# Mutating a nanobody against ribonuclease P protein

The target is the ribonuclease P protein component from Bacteroidia: MEKTLPTFDIQNRRFTLKKEERLRSKIIINKLFSEGESFLSYPLKIVYLNTKLPVKNKVQVGFSVSKKSFKNAVKRNLLKRRMKEAYRLNKHTLLETGADTQWAIFIIFIGKEILDYKSIEQSMKKALLRCTKITLTEK

The starting nanobody, numbered sequentially along its chain: EVQLVESGGGLVQPGGSLRLSCVGSGRFFSANLLGWYRQAPGQEPEFLARITSSGSTIYADSVKGRFTISRDLAKSTVYLQMDYLKPEDTAVYYCNAFWREDYEDAWGQGTQVTVSS

Structure prediction before any mutation:
Amino acid sequence: MEKTLPTFDIQNRRFTLKKEERLRSKIIINKLFSEGESFLSYPLKIVYLNTKLPVKNKVQVGFSVSKKSFKNAVKRNLLKRRMKEAYRLNKHTLLETGADTQWAIFIIFIGKEILDYKSIEQSMKKALLRCTKITLTEK
Amino acid sequence: EVQLVESGGGLVQPGGSLRLSCVGSGRFFSANLLGWYRQAPGQEPEFLARITSSGSTIYADSVKGRFTISRDLAKSTVYLQMDYLKPEDTAVYYCNAFWREDYEDAWGQGTQVTVSS
């Protein structure tokens, strides 16, 4: 029985995106898409809302890929994994603001083609910097 | 499938008004996020206004009190009334619709608004 287990560097980084950081509440997600504001860091669309969360974390985040652009689930999962990794490695700038406010954030890949990790990470860094600025100016 | 067509842009003097229209096809009013953005040259797109399925409105601080979003369900149209226009309002204005069920993000072609004396 051969096993060529993939290197687990990527999988280990995914395991550090903890359960309490994930946006899963249908009630909060509904509120986010009905009341939230949005901006673009192409190919990412970010929807965000200052709202109480069911945990003490400052942020809960969700990730998705446009099904209209990518009907193949394997491609969508690949893009989603790259987005999650980029978030995990760069979230510290957002989480270390000192603000008392809590935020629901949903990050959607709306690009039309598969992009490599570096391209997604560049857009994710810009998105998270803008989110950080927003959280610092929110009253 | 879904198409958005903006109209109503043009040249206007500072202090003037314009009304933009966005006519949508298909499942236009089932969109979860339905509203307006603008983009000036060299800038990232700026969110302006959104109208929810219940008719509630959300505005960016930069346009509160000057811009009004509204809709006409029978005409499948969303409007942006822009009053007290300033030179810094010069941009291409885009209608945008987003559906969370499949994460489709639809944009119109844009309509130019120029505010100049």
């Amino acid at each position: 029985m051969e096993k060529t287990l993939p290197t687990f560097d990527i999988q280990n980084r995914r395991f550090t995106l903890k359960k309490e950081e994930r946006l899963r509440s249908k009630i909060i997600i509904n509120k986010l898409f009905s009341e939230g504001e949005s901006f673009l860091s192409y190919p990412l669309k970010i929807v965000y809302l200052n709202t109480k969360l069911p945990v003490k974390n400052k942020v809960q985040v969700g990730f998705s890929v446009s099904k209209k652009s990518f009907k193949n689930a394997v491609k969508r999962n690949l893009l989603k994994r790259r987005m999650k990794e980029a978030y995990r490695l760069n979230k510290h700038t957002l989480l270390e603001t000192g603000a008392d406010t809590q935020w629901a954030i949903f990050i959607i890949f709306i690009g039309k083609e598969i992009l490599d990790y570096k391209s997604i990470e560049q857009s994710m860094k810009k998105a998270l910097l803008r989110c950080t600025k927003i959280t610092l100016t929110e009253k | 499938e879904v198409q958005l067509v903006e109209s109503g842009g043009g040249l206007v003097q500072p202090g003037g008004s314009l009304r933009l229209s966005c006519v949508g096809s298909g499942r236009f009013f089932s969109a979860n996020l339905l509203g307006w953005y603008r983009q000036a040259p060299g800038q990232e797109p700026e969110f302006l206004a959104r109208i929810t399925s219940s008719g509630s409105t959300i505005y960016a601080d930069s346009v509160k009190g000057r811009f009004t979003i509204s809709r006409d369900l029978a005409k499948s149209t969303v409007y942006l009334q822009m009053d007290y226009l300033k030179p810094e309002d010069t941009a291409v204005y885009y209608c945008n619709a987003f559906w969370r069920e499949d994460y489709e993000d639809a944009w119109g072609q844009g309509t130019q608004v120029t505010v100049s004396s």

Every structure and outcome here is a model's prediction, not an experimental result.

## Variant 1

In N32S+Y103F, binder Asn32 starts out grazing target Phe33, while binder Tyr103 hydrogen-bonds to target Ser64 and lies against Ser66, Phe106 and Ile108. With these mutations, would the nanobody be a poorer binder?

No, it is predicted to be a better one, and becomes the running best. Binder Phe103 keeps the same neighbours, and binder Arg50 gains a hydrogen bond to the target's Phe33 backbone. This partly hydrophobic site apparently does not need the hydroxyl.

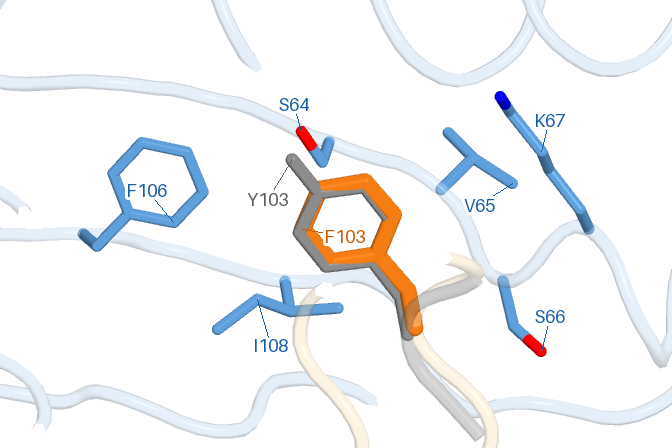
Y103F near target Ser64, Phe106 and Ile108, with the old side chain gray, the new one orange and target residues blue. Dashes in these pictures mark polar contacts in a single prediction; a bond that most other predictions lack is treated as absent in the text.

## Variant 2

Binder Ile58 rests against target Glu35 and Glu37; binder Asp105 forms a salt bridge with target Lys45 and touches Ile110. Does I58R+D105V count as stronger, weaker or unchanged?

Much weaker, by prediction. The model cannot place this nanobody reliably, so new contacts are unknown. Losing the charge partner of target Lys45 is a plausible cause.

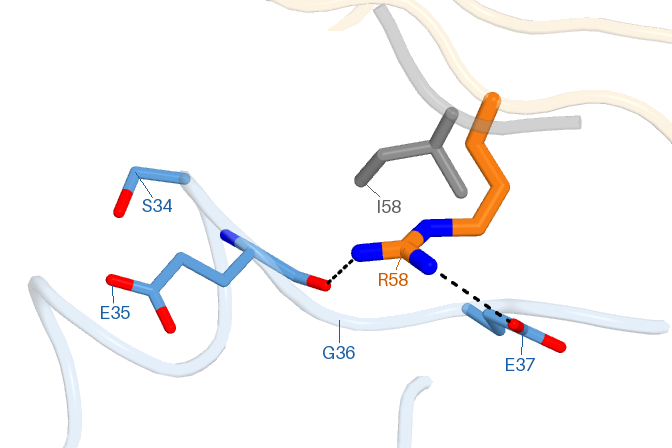
I58R near target Glu35, Gly36 and Glu37.

## Variant 3

Binder Leu33 contacts target Phe33, while binder Glu101 has no steady partner. Is binding impaired by L33E+E101D?

Yes, predicted binding is severely impaired, and no dependable complex emerges. Burying a carboxylate beside a hydrophobic patch may be the larger cost.

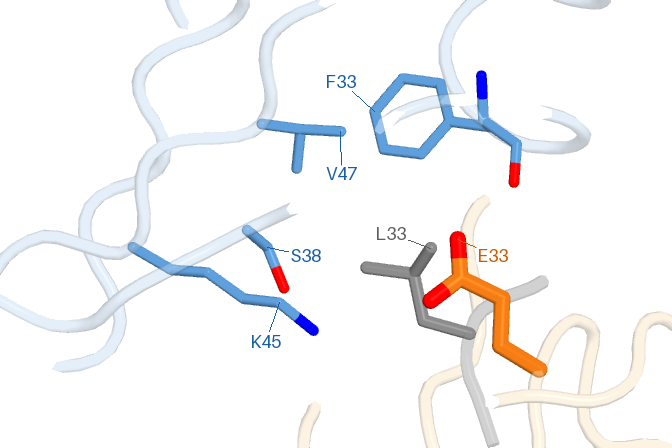
L33E near target Phe33, Lys45 and Val47.

## Variant 4

Binder Asn96 hydrogen-bonds to target Lys45, the lysine that pairs with binder Asp105. Does N96R+D105N improve binding?

No, modelled binding is far worse, with the binder's placement uncertain. Adding a positive charge while removing a negative one probably repels the lysine.

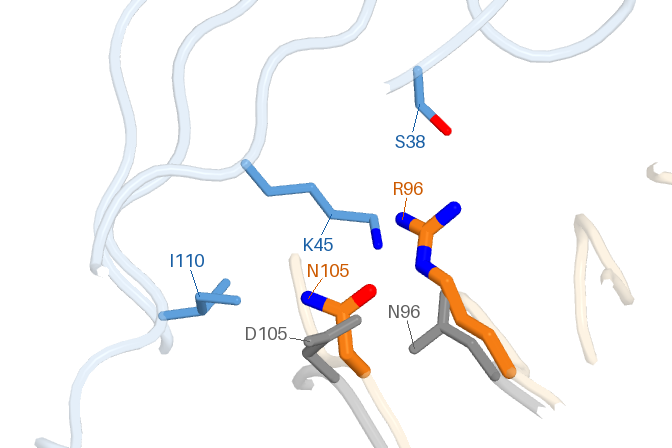
N96R+D105N laid onto the earlier design's pose, near target Ser38, Lys45 and Ile110.

## Variant 5

Suppose F103Y+D105A restores the tyrosine beside target Phe106 and Ile108 and removes the carboxylate facing target Lys45. Would the binder be poorer?

Yes, far poorer in the prediction, which settles on no reliable arrangement. The starting design accommodates tyrosine, so suspicion falls mainly on the missing salt bridge.

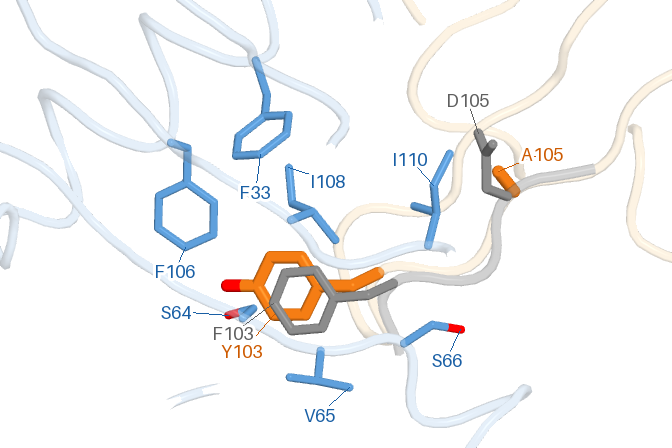
F103Y+D105A overlaid on the earlier pose, near target Ser64, Phe106, Ile108 and Ile110.

## Variant 6

Binder Arg50 hydrogen-bonds to the target backbone at Phe33, Ser34 and Gly36; binder Tyr59 only brushes target Glu37. Where does R50T+Y59I belong: stronger, weaker or unchanged?

Weaker, as computed. Neither new residue keeps a steady contact, and binder Phe103 loses its backbone hydrogen bond to target Ser66. Threonine is probably too short to reach the target.

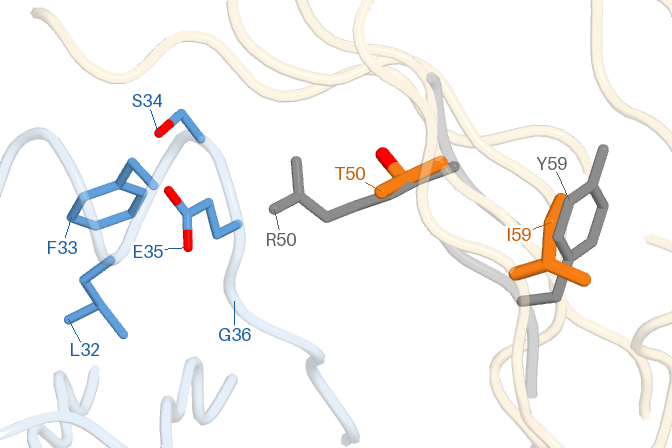
R50T+Y59I with target Phe33, Ser34 and Gly36.

## Variant 7

Binder Phe103 sits against target Ser64, Ser66, Phe106 and Ile108, and binder Glu104 against target Lys68. Does F103S+E104P impair binding?

Yes, the predicted loss is large, and no trustworthy pose remains. Serine likely leaves the ring's space empty, while proline may distort the CDR3 loop.

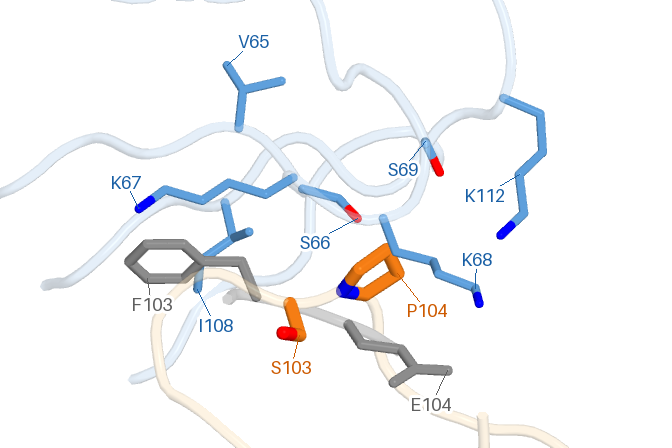
F103S+E104P superimposed on the earlier pose, near target Ser66, Lys68 and Ile108.

## Variant 8

Binder Ser32 skims target Phe33; binder Arg100 lies along that ring and hydrogen-bonds to target Asn30. Does S32Y+R100S make the nanobody bind better?

No, it is expected to bind far worse, and its position is unresolved. Serine probably cannot replace arginine's long contact surface, and tyrosine may crowd the interface.

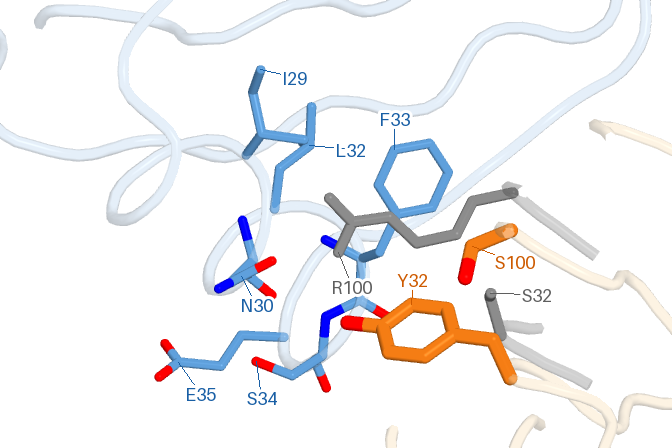
S32Y+R100S laid onto the earlier pose, near target Ile29, Asn30 and Phe33.

## Variant 9

Binder Phe98 nestles among target Phe33, Lys45 and Ile108, while binder Asp105 pairs with that lysine. Would F98Y+D105N give a poorer binder?

Yes, a much poorer one by prediction, without a convincing complex. Neutralizing the aspartate and burying a hydroxyl could each contribute.

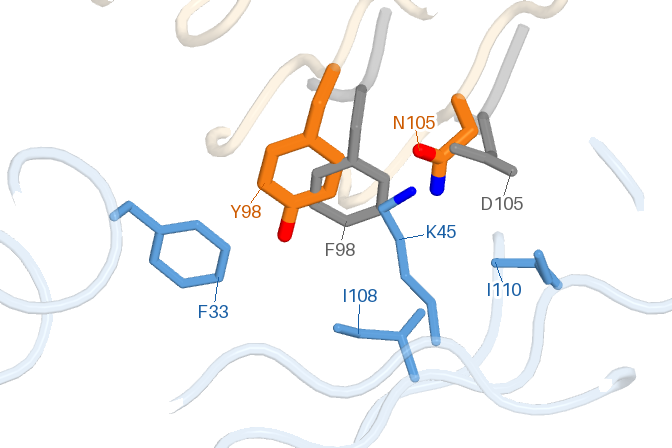
F98Y+D105N overlaid on the earlier pose, near target Phe33, Lys45, Ile108 and Ile110.

## Variant 10

Binder Ser56 makes no lasting contact, and binder Glu104 leans on target Lys68. Is S56R+E104D stronger, weaker or unchanged?

Much weaker, the model predicts. Yet binder Arg56 forms a salt bridge with target Glu35, as does binder Asp104 with target Lys68. These contacts do not explain the result.

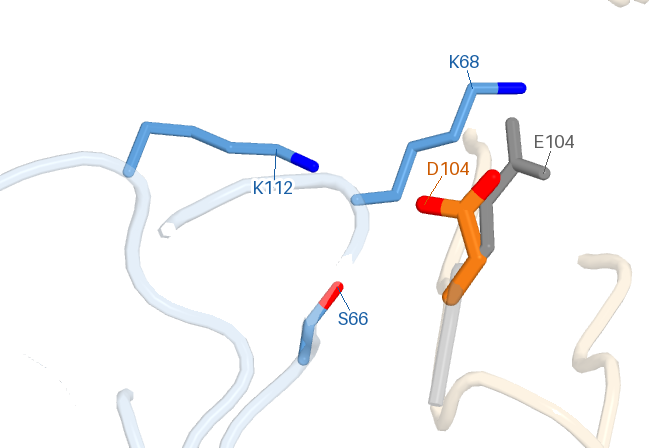
E104D near target Ser66, Lys68 and Lys112.

## Variant 11

Binder Arg50 reaches the target backbone at Phe33, Ser34 and Gly36, whereas binder Thr57 has no stable contact. Is binding impaired by R50H+T57I?

Not at all; predicted binding is enhanced, making this the running best. Binder His50 keeps the hydrogen bond to target Gly36 and settles against Glu37, while binder Ile57 remains uninvolved. Histidine may offer reach that threonine lacks and pack more snugly than arginine, though its effect is not isolated.

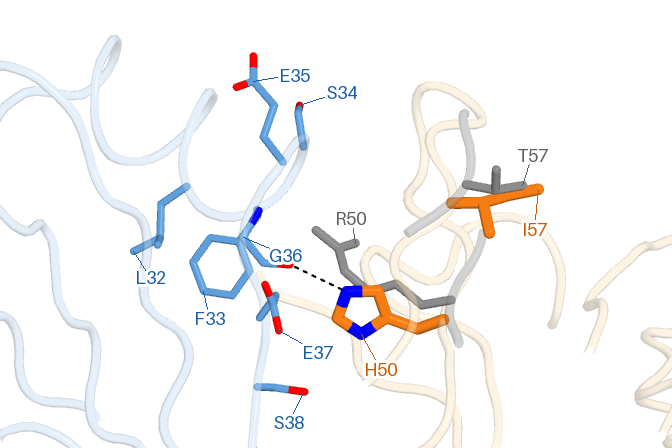
R50H+T57I with the target stretch from Leu32 to Ser38.

## Variant 12

Binder Ile58 touches target Glu35 and Glu37, and binder Phe98 touches target Phe33, Lys45 and Ile108. Does I58G+F98Y raise affinity?

No, predicted affinity drops sharply. Binder Gly58 loses contact, and binder Tyr98 trades target Lys45 for a hydrogen bond to Ser64. Some contacts appear elsewhere, but hydrogen bonds to target Ser38 and Lys67 vanish, suggesting that the binder shifts unfavourably.

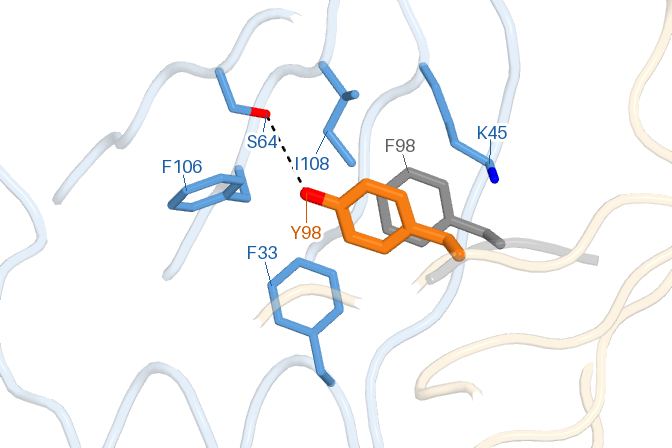
F98Y near target Phe33, Lys45, Ser64 and Ile108.

## Variant 13

Binder Ser56 now grazes target Ser34, and binder Ile58 still meets target Glu35 and Glu37. Suppose S56I+I58H is present: is the binder poorer?

No, it is predicted to be better, and becomes the running best. Binder Ile56 rests on target Glu35, while binder His58 hydrogen-bonds to the target backbone at Glu35 and Gly36 and retains contact with Glu37. Binder His50 gains a hydrogen bond to target Ser38, and binder Leu33 moves from target Phe33 to Val47. Together, the mutations seem to fit CDR2 more closely to this stretch.

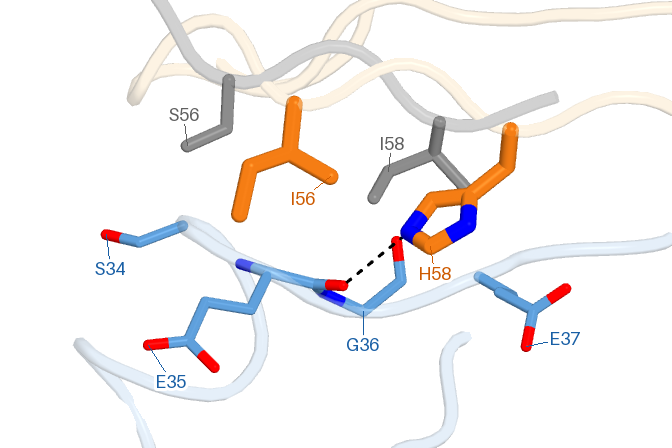
S56I+I58H near target Ser34, Glu35, Gly36 and Glu37.

## Variant 14

Binder Arg100 contacts target Ile29, Asn30 and Phe33; binder Asp105 contacts target Lys45 and Ile110. Should R100Y+D105G be classed as stronger, weaker or unchanged?

Far weaker in the model. Binder Tyr100 preserves arginine's contacts, but binder Gly105 holds nothing, and binder Phe98 also loses target Lys45. The missing aspartate is again the likelier cause.

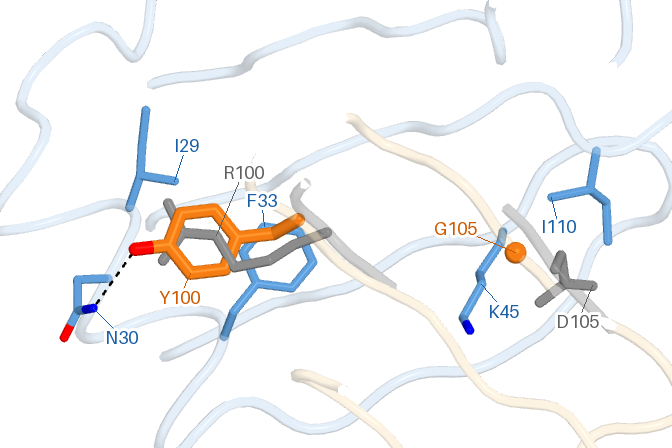
R100Y+D105G near target Asn30, Phe33, Lys45 and Ile110.

## Variant 15

Binder Ser32 lightly touches target Phe33, and binder Leu33 presses against target Val47. Does binding suffer with S32N+L33S?

Yes, computed binding suffers greatly. Binder Asn32 still grazes target Phe33, but binder Ser33 only brushes Lys45, and hydrogen bonds to target Gly36, Ser38 and Lys45 are lost. Together with L33E, this suggests that leucine's hydrophobic bulk supports the surrounding interface.

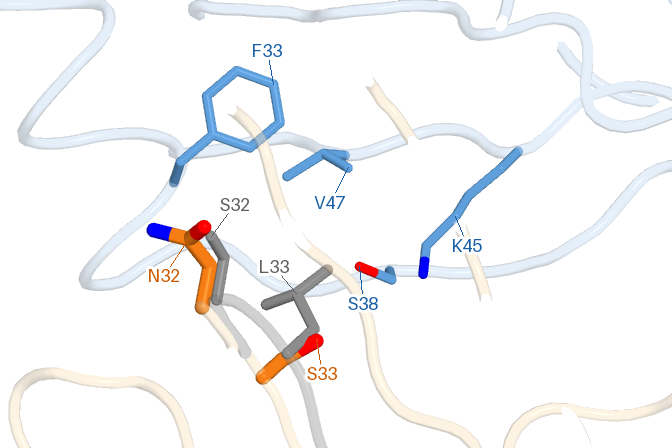
S32N+L33S near target Phe33, Ser38, Lys45 and Val47.

## Variant 16

Binder Ser53 hydrogen-bonds to the target's Phe33 backbone, and binder Phe103 fills the site beside target Phe106 and Ile108. Does S53M+F103M help binding?

No, predicted binding is much worse. Binder Met53 has no steady contact, and its CDR2 neighbours lose packing. Binder Met103 keeps most of the ring's partners, exchanging target Ser66 for Phe33. Crowding in CDR2 or loss of the rigid ring could be responsible.

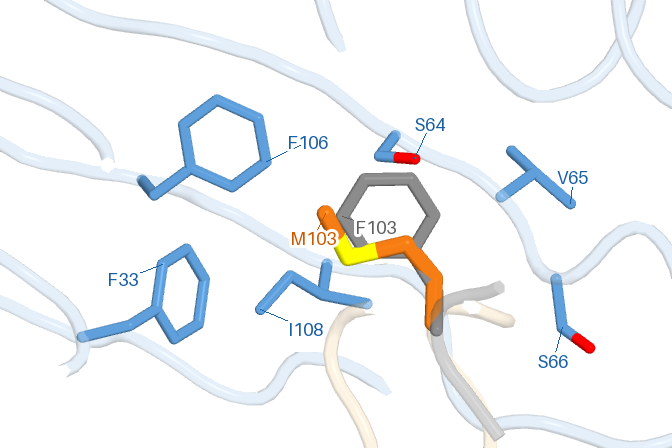
F103M near target Phe33, Ser64, Phe106 and Ile108.

## Variant 17

Binder Thr52 hydrogen-bonds to the target's Ser34 backbone and, like binder Ile56, touches target Glu35. Is the T52P+I56L binder stronger, weaker or unchanged?

It is predicted to be far weaker. Binder Pro52 meets target Ser34 without the hydrogen bond, binder Leu56 merely skims that serine, and binder His58 loses its bond to target Gly36. Proline lacks a donor and may reshape the loop, while leucine's different branching may fit less well.

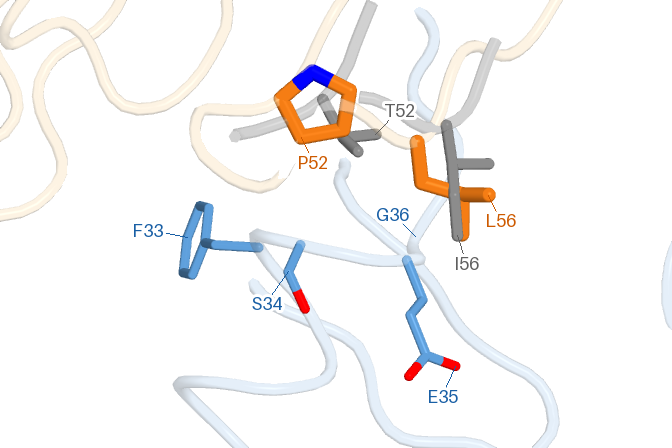
T52P+I56L near target Phe33, Ser34, Glu35 and Gly36.

## What this target wants

The overall best is variant 13, carrying N32S+R50H+S56I+T57I+I58H+Y103F and predicted to bind far better than the start: EVQLVESGGGLVQPGGSLRLSCVGSGRFFSASLLGWYRQAPGQEPEFLAHITSSGIIHYADSVKGRFTISRDLAKSTVYLQMDYLKPEDTAVYYCNAFWREDFEDAWGQGTQVTVSS

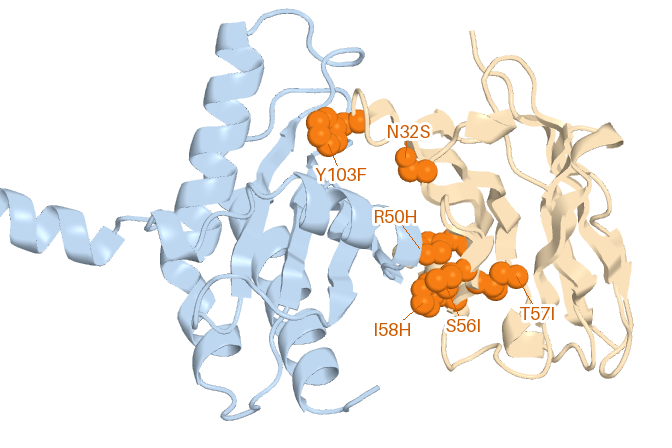
The final complex, with the target pale blue, the binder pale orange and side chains that differ from the start as orange spheres.

Because mutations come in pairs, individual preferences are inferences. In the binder's CDR3, the predictions favor Asp105 and Asn96 as acidic and polar partners for target Lys45; every variant that removes the aspartate fares far worse. They also favor phenylalanines at binder positions 98 and 103 around target Ile108, and a large side chain such as binder Arg100 along target Asn30 and Phe33. In CDR1, hydrophobic binder Leu33 suits target Val47.

The target backbone from Phe33 to Gly36 appears to want hydrogen-bond donors from the binder's CDR2: histidines at 50 and 58 and small hydroxyl residues at 52 to 54, with Ile56 packing alongside.

The predictions discourage positive charge facing target Lys45, shrinking or adding polarity to the hydrophobic anchors, and proline in the contact loops. New salt bridges alone do not assure better predicted binding.